The starting design was a nanobody set against a bacterial multi-ubiquitin domain-containing protein.

Target: MSENEKHPERLHIFVNRRRFDEGDGVKPEMTGREIAALVDTPADNAVIRFDSGPDKREIGIDESVHIKNGQHFLVTRKVVEGGNEPGTNRK

Starting nanobody: QVKLQESGGGLVQPGGSLRLSCASSVPISSILSMGWYRQAPGKQRELVAGIDDKGLTYYADSVKGRFTISRDDAKNTVFLQMNSLTTEDTAVYYCNAIGDTRGGLEEYWGQGTQVTVSS

The two are predicted to dock like this:
Amino acid sequence: MSENEKHPERLHIFVNRRRFDEGDGVKPEMTGREIAALVDTPADNAVIRFDSGPDKREIGIDESVHIKNGQHFLVTRKVVEGGNEPGTNRK
Amino acid sequence: QVKLQESGGGLVQPGGSLRLSCASSVPISSILSMGWYRQAPGKQRELVAGIDDKGLTYYADSVKGRFTISRDDAKNTVFLQMNSLTTEDTAVYYCNAIGDTRGGLEEYWGQGTQVTVSS
Repeated sequence: MSENEKHPERLHIFVNRRRFDEGDGVKPEMTGREIAALVDTPADNAVIRFDSGPDKREIGIDESVHIKNGQHFLVTRKVVEGGNEPGTNRK
Repeated sequence: QVKLQESGGGLVQPGGSLRLSCASSVPISSILSMGWYRQAPGKQRELVAGIDDKGLTYYADSVKGRFTISRDDAKNTVFLQMNSLTTEDTAVYYCNAIGDTRGGLEEYWGQGTQVTVSS
């Protein structure tokens, strides 16, 4: 074991504290829609924010952003299942 | 384990104001994001407003300009100031928190507080 392993070109991000990498579809330019899809959130139900670095802000669903290694994102649902929805969750 | 307790709901006339509070059992400085959802009868629970640990806010379009979310870290409390209320704001309002735990993000919900806007 003569060398320290370095992975400068392996791109990964965190969405809702879960790690995603190139095998999951992470790429150098991603839209808010693509980021939300990593956590199975449809774009019309997603609020996407940068959750790391100096530019904490919301990302538009069709806004393309440059992905830096190790960035954190928070995806929040606009609508959640709740209450007394009859018959929809019988399974 | 984060426990959330809402208060401040009630009956109010259209055009009126209410201020909701959500007290946390842990310091809110340790919570990544807090917010308010609401659920009207027969509808799904919908996001109203949110605030993160650095003070960045967001609002649903239906409440922008009328509602203000804020936080007071010393009181471990998040507030929702609700102005210019209409009958369409009638709902149970739930506090929501997204906490970072050793196993990832966990979501926490309060029990809800009823807001009724009626003439």

Residues are numbered sequentially along each chain, not by an antibody scheme. All structures were computed, and the effect of each edit was inferred from the modelled interface rather than measured.

The nanobody sat with its framework along the target's Arg77–Val80 stretch. Its Arg45 and Leu47 made backbone hydrogen bonds with target Val80 and Lys78, supported by Tyr37, Gln44 and Trp109. Its loops faced an arginine-rich surface. In CDR1, Leu32 lay against target Arg17 and Ser33 hydrogen-bonded to Arg49. In CDR2, Tyr58 rested on target Val47 and Arg49, Leu56 met Lys56 and Arg57, and Asp52 and Asp53 stood near the like-charged Asp51. In CDR3, Asp100 and Glu107 formed salt bridges with target Arg17 and Arg77, respectively.

## Mutant 1: D100Y/E107R

The binder bearing D100Y/E107R was predicted to underperform the starting design by a wide margin. Both edits removed CDR3 carboxylates that had paired with target arginines, and the second put a positive charge in place of one. No reliable pose emerged. Lost charge complementarity was a plausible cause, though the edits could not be judged separately.

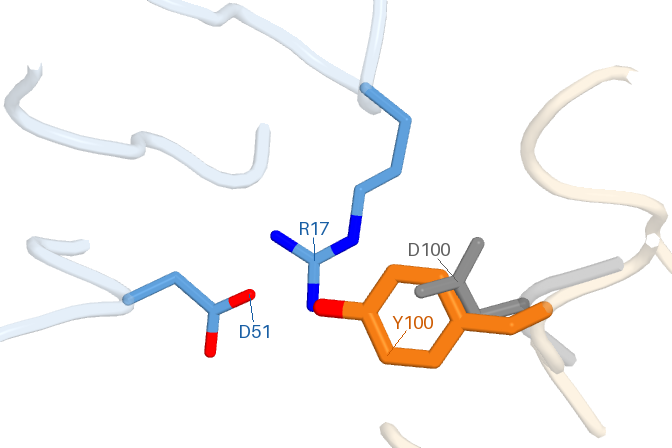
D100Y near target Arg17 and Asp51, with the mutant laid onto the earlier pose, the old side chain gray, the new one orange and target residues blue. Here and below, any dashes link polar atoms that lie close in one sampled model; some don't hold up in repeat predictions, and the text doesn't count them.

## Mutant 2: D53T/Y58R

The binder with D53T/Y58R fell below the running best, still the starting design, in predicted binding. Its placement was uncertain. Thr53 removed a charge near target Asp51, but Arg58 replaced the ring lying on target Val47 and Arg49 with a cation, which may have been repelled by that arginine.

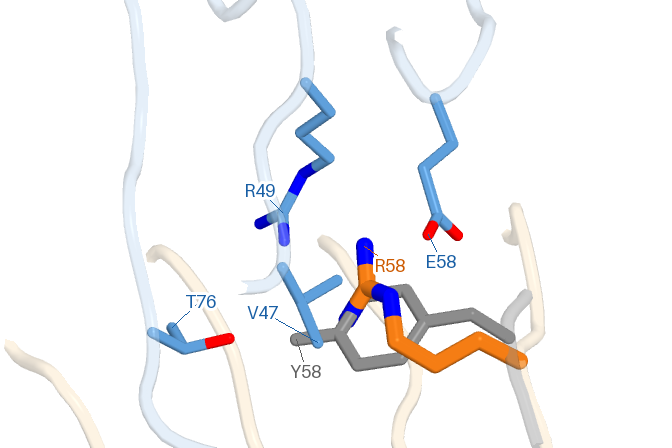
Y58R with target Val47, Arg49, Glu58 and Thr76.

## Mutant 3: S33T/L56Y/L105Y

Relative to the running best, S33T/L56Y/L105Y was expected to bind about the same. The pose shifted. Thr33 traded the serine's hydrogen bond to target Arg49 for contact with Leu74, while Tyr56 took up a hydrogen bond to that arginine. Tyr105 met target Asn16 and Arg18 instead of Asn16 and Arg17. Binder Asp53 gained a salt bridge to Arg17, but Tyr58 left Val47. Gains and losses apparently cancelled, and the edits were not kept.

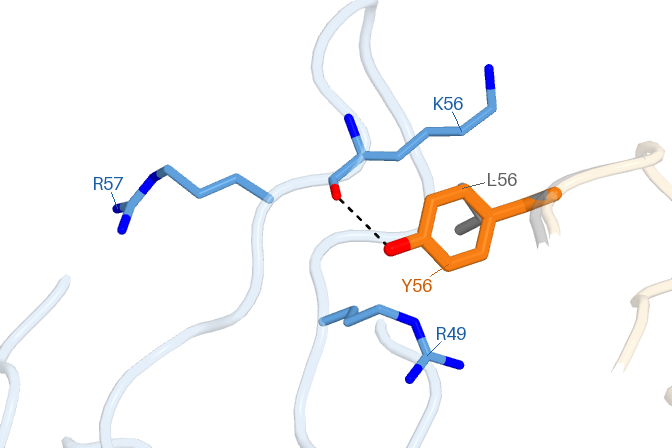
L56Y with target Arg49, Lys56 and Arg57, the old binder laid onto the new pose.

## Mutant 4: Y58F

With Y58F, the binder gripped the target better in the prediction and became the running best. The CDR2 ring kept target Val47 and Arg49 and added Thr76. Without its hydroxyl, it probably settled more easily against the nonpolar parts of these side chains. Farther away, binder Tyr94, Glu106 and Tyr108 picked up Pro86, Lys91 and Asn89 in the target's C-terminal tail, which may also have contributed.

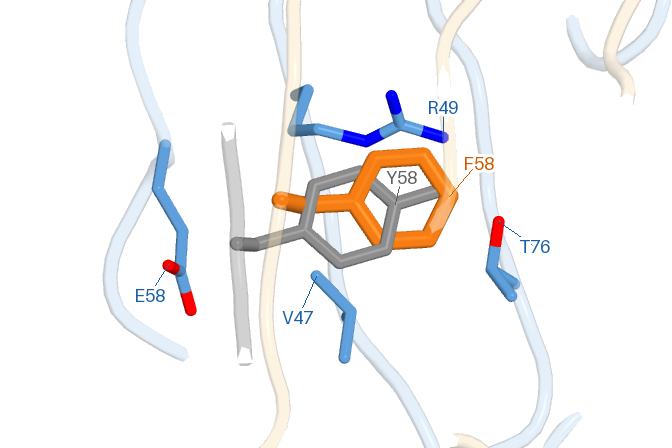
Y58F with target Val47, Arg49, Glu58 and Thr76.

## Mutant 5: G104Y/L105S/E107Q

The binder bearing G104Y/L105S/E107Q underperformed the running best in the model. Tyr104 found no lasting partner, Ser105 lost the leucine's contact with target Asn16, and neutral Gln107 only brushed Arg77, its former salt-bridge partner. The pose moved, and the unedited Asp100 parted from target Arg17. CDR3 seemed to have loosened as a whole.

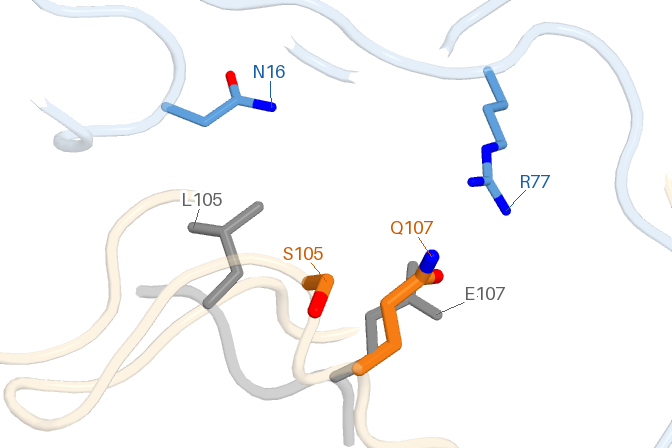
E107Q and L105S with target Asn16 and Arg77.

## Mutant 6: L105I/E107R

The binder with L105I/E107R trailed the running best badly in predicted binding and could not be placed with confidence. Isoleucine moved the side-chain branch closer to the backbone at a position that had touched target Asn16, and Arg107 reversed the charge facing target Arg77. Either edit, or their combination, could have unsettled CDR3.

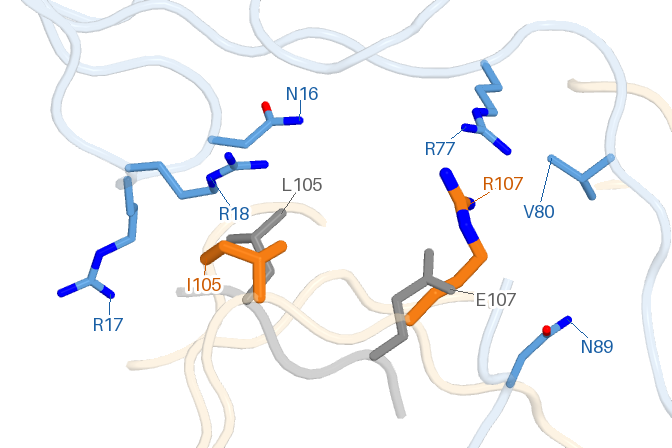
E107R and L105I with target Asn16, Arg17, Arg18, Arg77, Val80 and Asn89.

## Mutant 7: L56N

Relative to the running best, L56N was predicted to bind worse. Binder Leu56 had lain against target Arg49 and Lys56, whereas asparagine kept only the lysine. Tail contacts made by binder Tyr94 and Glu106 also disappeared. Lysine and arginine have hydrocarbon stems beneath their charged tips, and a small polar amide was probably a poorer partner for those stems.

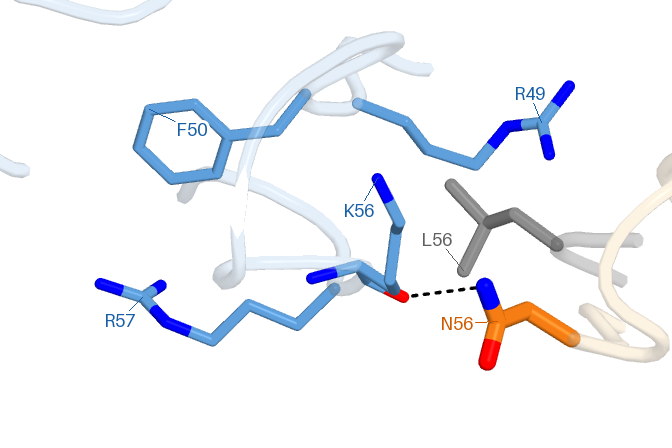
L56N with target Arg49, Phe50, Lys56 and Arg57.

## Mutant 8: L105G/Y108R

With L105G/Y108R, the binder's computed grip was about the same, and the running best stood. Gly105 merely grazed target Asn16 and Arg18, Arg108 lost the tyrosine's contact with Asn89, and binder Asp100 lost its bridge to Arg17. In apparent compensation, binder Ser30 made a backbone hydrogen bond to Arg17, Ser33 reached Leu74 and Ile98 reached Asn16.

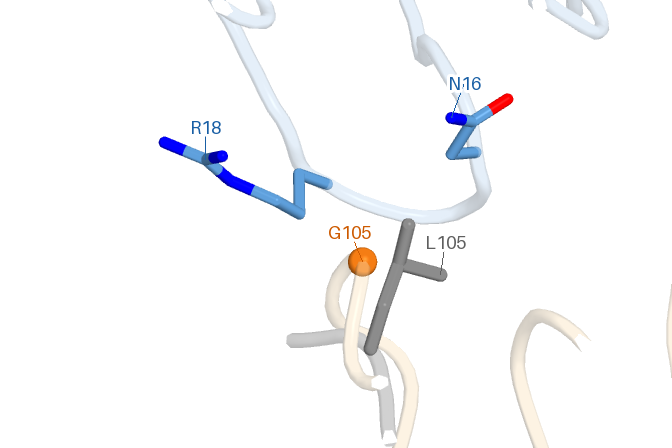
L105G with target Asn16 and Arg18.

## Mutant 9: D52Y/D53N/L105W

The binder bearing D52Y/D53N/L105W was predicted to underperform the running best. Tyr52 looked locally useful, touching target Leu74 and hydrogen-bonding to Thr76, while Trp105 retained Asn16. Asn53, however, gave up a salt bridge that the aspartate made with target Arg17 in the running best. Removing both CDR2 acids relieved the like-charge pairing with target Asp51, but perhaps cost more in attraction to the surrounding basic residues.

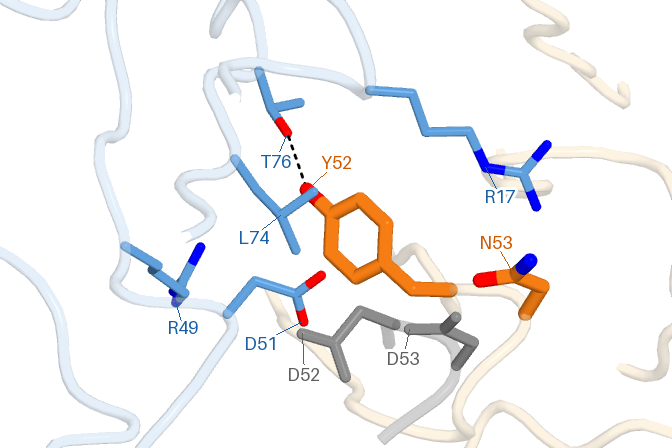
D52Y and D53N with target Arg17, Arg49, Asp51, Leu74 and Thr76.

## Mutant 10: S33N/F58E

The binder with S33N/F58E came out far behind the running best in predicted binding, with no dependable pose. Ser33 had only skimmed target Arg49, whereas Phe58 had covered Val47, Arg49 and Thr76. Glutamate might seem a natural partner for the arginine, but it could not supply the ring's nonpolar face. That loss was the likelier cause, though Asn33 could not be excluded.

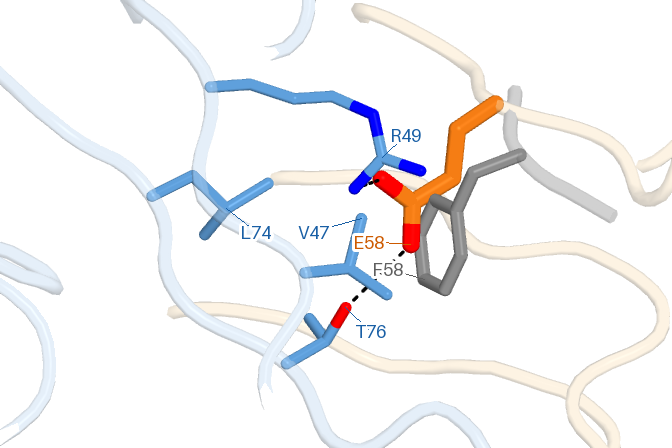
F58E with target Val47, Arg49, Leu74 and Thr76.

## Mutant 11: D52N/D100Q

Relative to the running best, D52N/D100Q was expected to bind worse. Asn52 turned a like-charge encounter with target Asp51 into a hydrogen bond. Gln100 still lay against target Arg17 but could form no salt bridge, and binder Leu56 slipped off Arg49. The new hydrogen bond apparently did not repay the loss of negative charge.

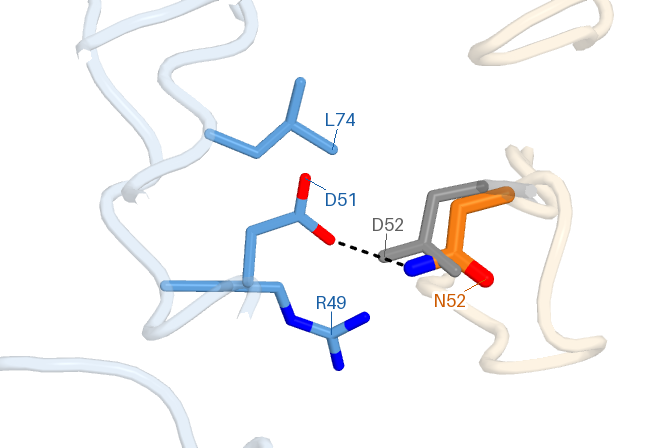
D52N with target Arg49, Asp51 and Leu74.

## Mutant 12: D52E/L56R

With D52E/L56R, the modelled grip was far worse, and the binder's position was left unresolved. Glu52 lengthened an acid already close to target Asp51, while Arg56 brought a positive charge to a site beside target Arg49 and Lys56. Either could have increased repulsion.

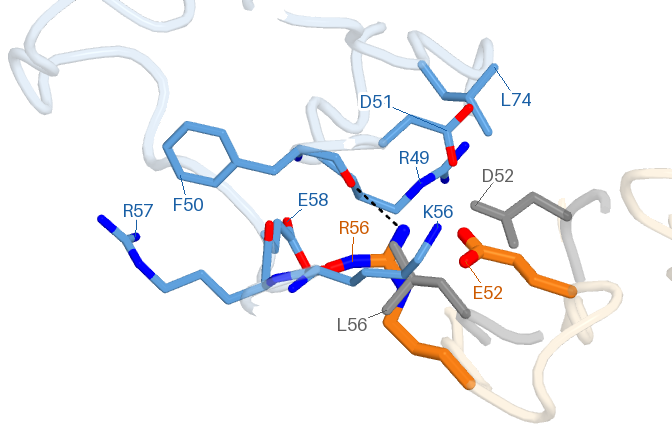
L56R and D52E with target Arg49, Phe50, Asp51, Lys56, Arg57, Glu58 and Leu74.

## Mutant 13: D52N/L56V/D100Y

The binder bearing D52N/L56V/D100Y underperformed the running best in the prediction. Asn52 again hydrogen-bonded to target Asp51, the shorter Val56 kept Lys56 but lost Arg49, and Tyr100 touched Arg17 without the salt bridge. Contacts with the target's tail also fell away. Mutant 11 had neutralized the same aspartates with a similar result, which pointed toward charge as a shared cause.

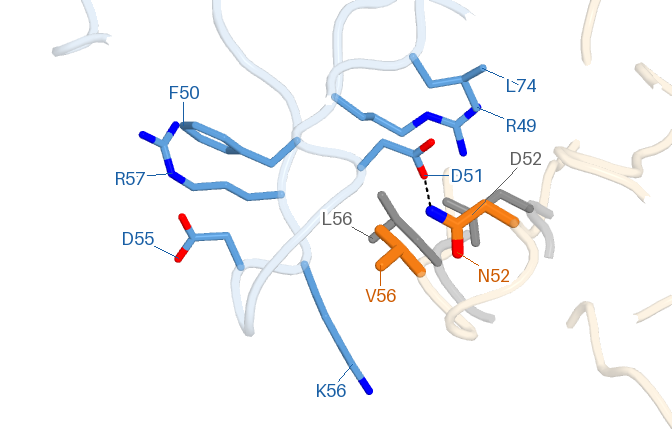
L56V and D52N with target Arg49, Phe50, Asp51, Asp55, Lys56, Arg57 and Leu74.

## Mutant 14: L32I/K54G

The binder with L32I/K54G was predicted to outbind the running best by a large margin, and both edits were carried forward. Ile32 kept the leucine's partners, target Arg17 and Leu74. Gly54 removed a lysine that had only grazed target Asp51 and Lys56. The notable change was at binder Asp52, which left Asp51 and formed a salt bridge with target Arg49. Binder Trp109 also gained Asn84, although other tail contacts were lost. Glycine may have freed CDR2 to adjust while removing a cation from a basic neighbourhood, but its share could not be separated from that of Ile32.

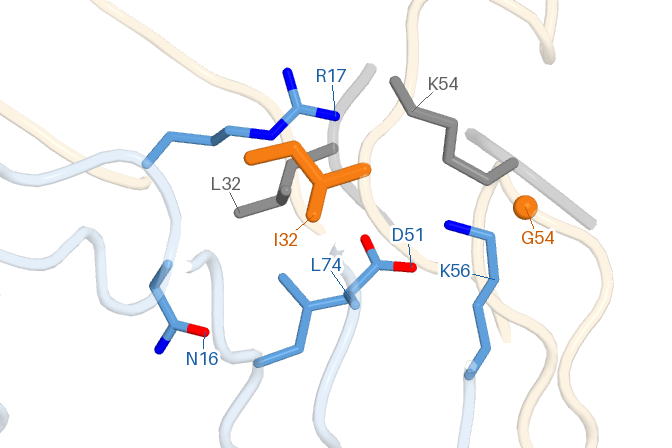
L32I and K54G with target Asn16, Arg17, Asp51, Lys56 and Leu74.

## Mutant 15: E107R

Relative to the new running best, E107R was predicted to bind about the same, and it was not kept. The salt bridge to target Arg77 vanished, Arg107 made only glancing contact with Val80 and Asn89, and binder Trp109 lost Asn84. These losses did not explain the unchanged outcome. The bridge appeared dispensable in this background, so the steep declines of mutants 1 and 6 could not simply be assigned to E107R.

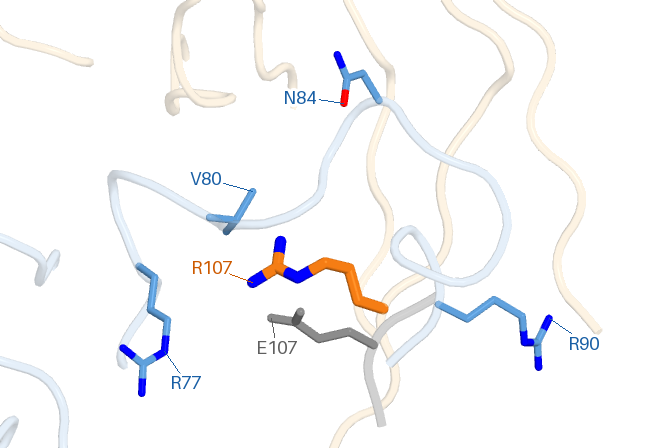
E107R with target Arg77, Val80, Asn84 and Arg90.

## Mutant 16: L56V/I98N/E106F

With L56V/I98N/E106F, the binder was predicted to grip the target better, and it became the running best. Val56 kept target Lys56 and Arg57 but gave up Arg49. Position 98 had no lasting target contact before or after, and Phe106 lost the glutamate's faint touch on Asn89. The contacts did not account for the gain. Valine had also appeared in the poorer mutant 13, so it was evidently tolerable here without being a demonstrated benefit.

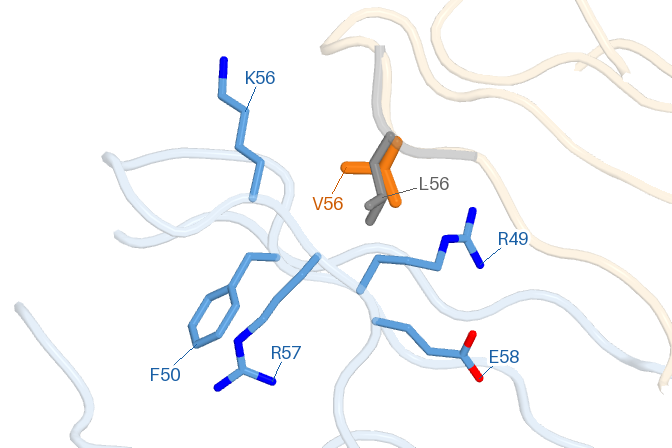
L56V with target Arg49, Phe50, Lys56, Arg57 and Glu58.

## The final design and the target's preferences

The best design overall was mutant 16, carrying L32I/K54G/L56V/Y58F/I98N/E106F. It had a confidently modelled interface and was predicted to bind far better than the start.

Final nanobody: QVKLQESGGGLVQPGGSLRLSCASSVPISSIISMGWYRQAPGKQRELVAGIDDGGVTFYADSVKGRFTISRDDAKNTVFLQMNSLTTEDTAVYYCNANGDTRGGLFEYWGQGTQVTVSS

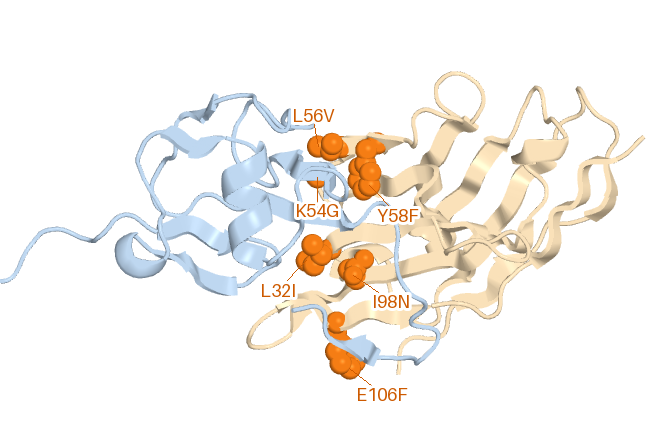
The final complex, with the target pale blue, the binder pale orange and side chains that differ from the start as orange spheres.

The predictions favored acids facing the target's arginines: binder Asp52 with Arg49, and Asp53 and Asp100 with Arg17. Glu107 paired with target Arg77 and Arg90 but appeared less essential. The framework's Tyr37, Gln44, Arg45 and Leu47 held the target's Arg77–Val80 stretch in both the starting and final designs, though they were never varied.

Among these charges, the predictions favored nonpolar side chains: phenylalanine at binder position 58 over target Val47, Arg49 and Thr76, leucine or valine at 56 against Lys56 and Arg57, and isoleucine at 32 against Arg17 and Leu74, the last tested only together with glycine at 54. Phe58 was the only gain traced to a single edit. The changes to avoid, mostly judged in combination, were a charge at 58, asparagine or arginine at 56, and neutralizing the binder's aspartates in pairs, even in exchange for a new hydrogen bond.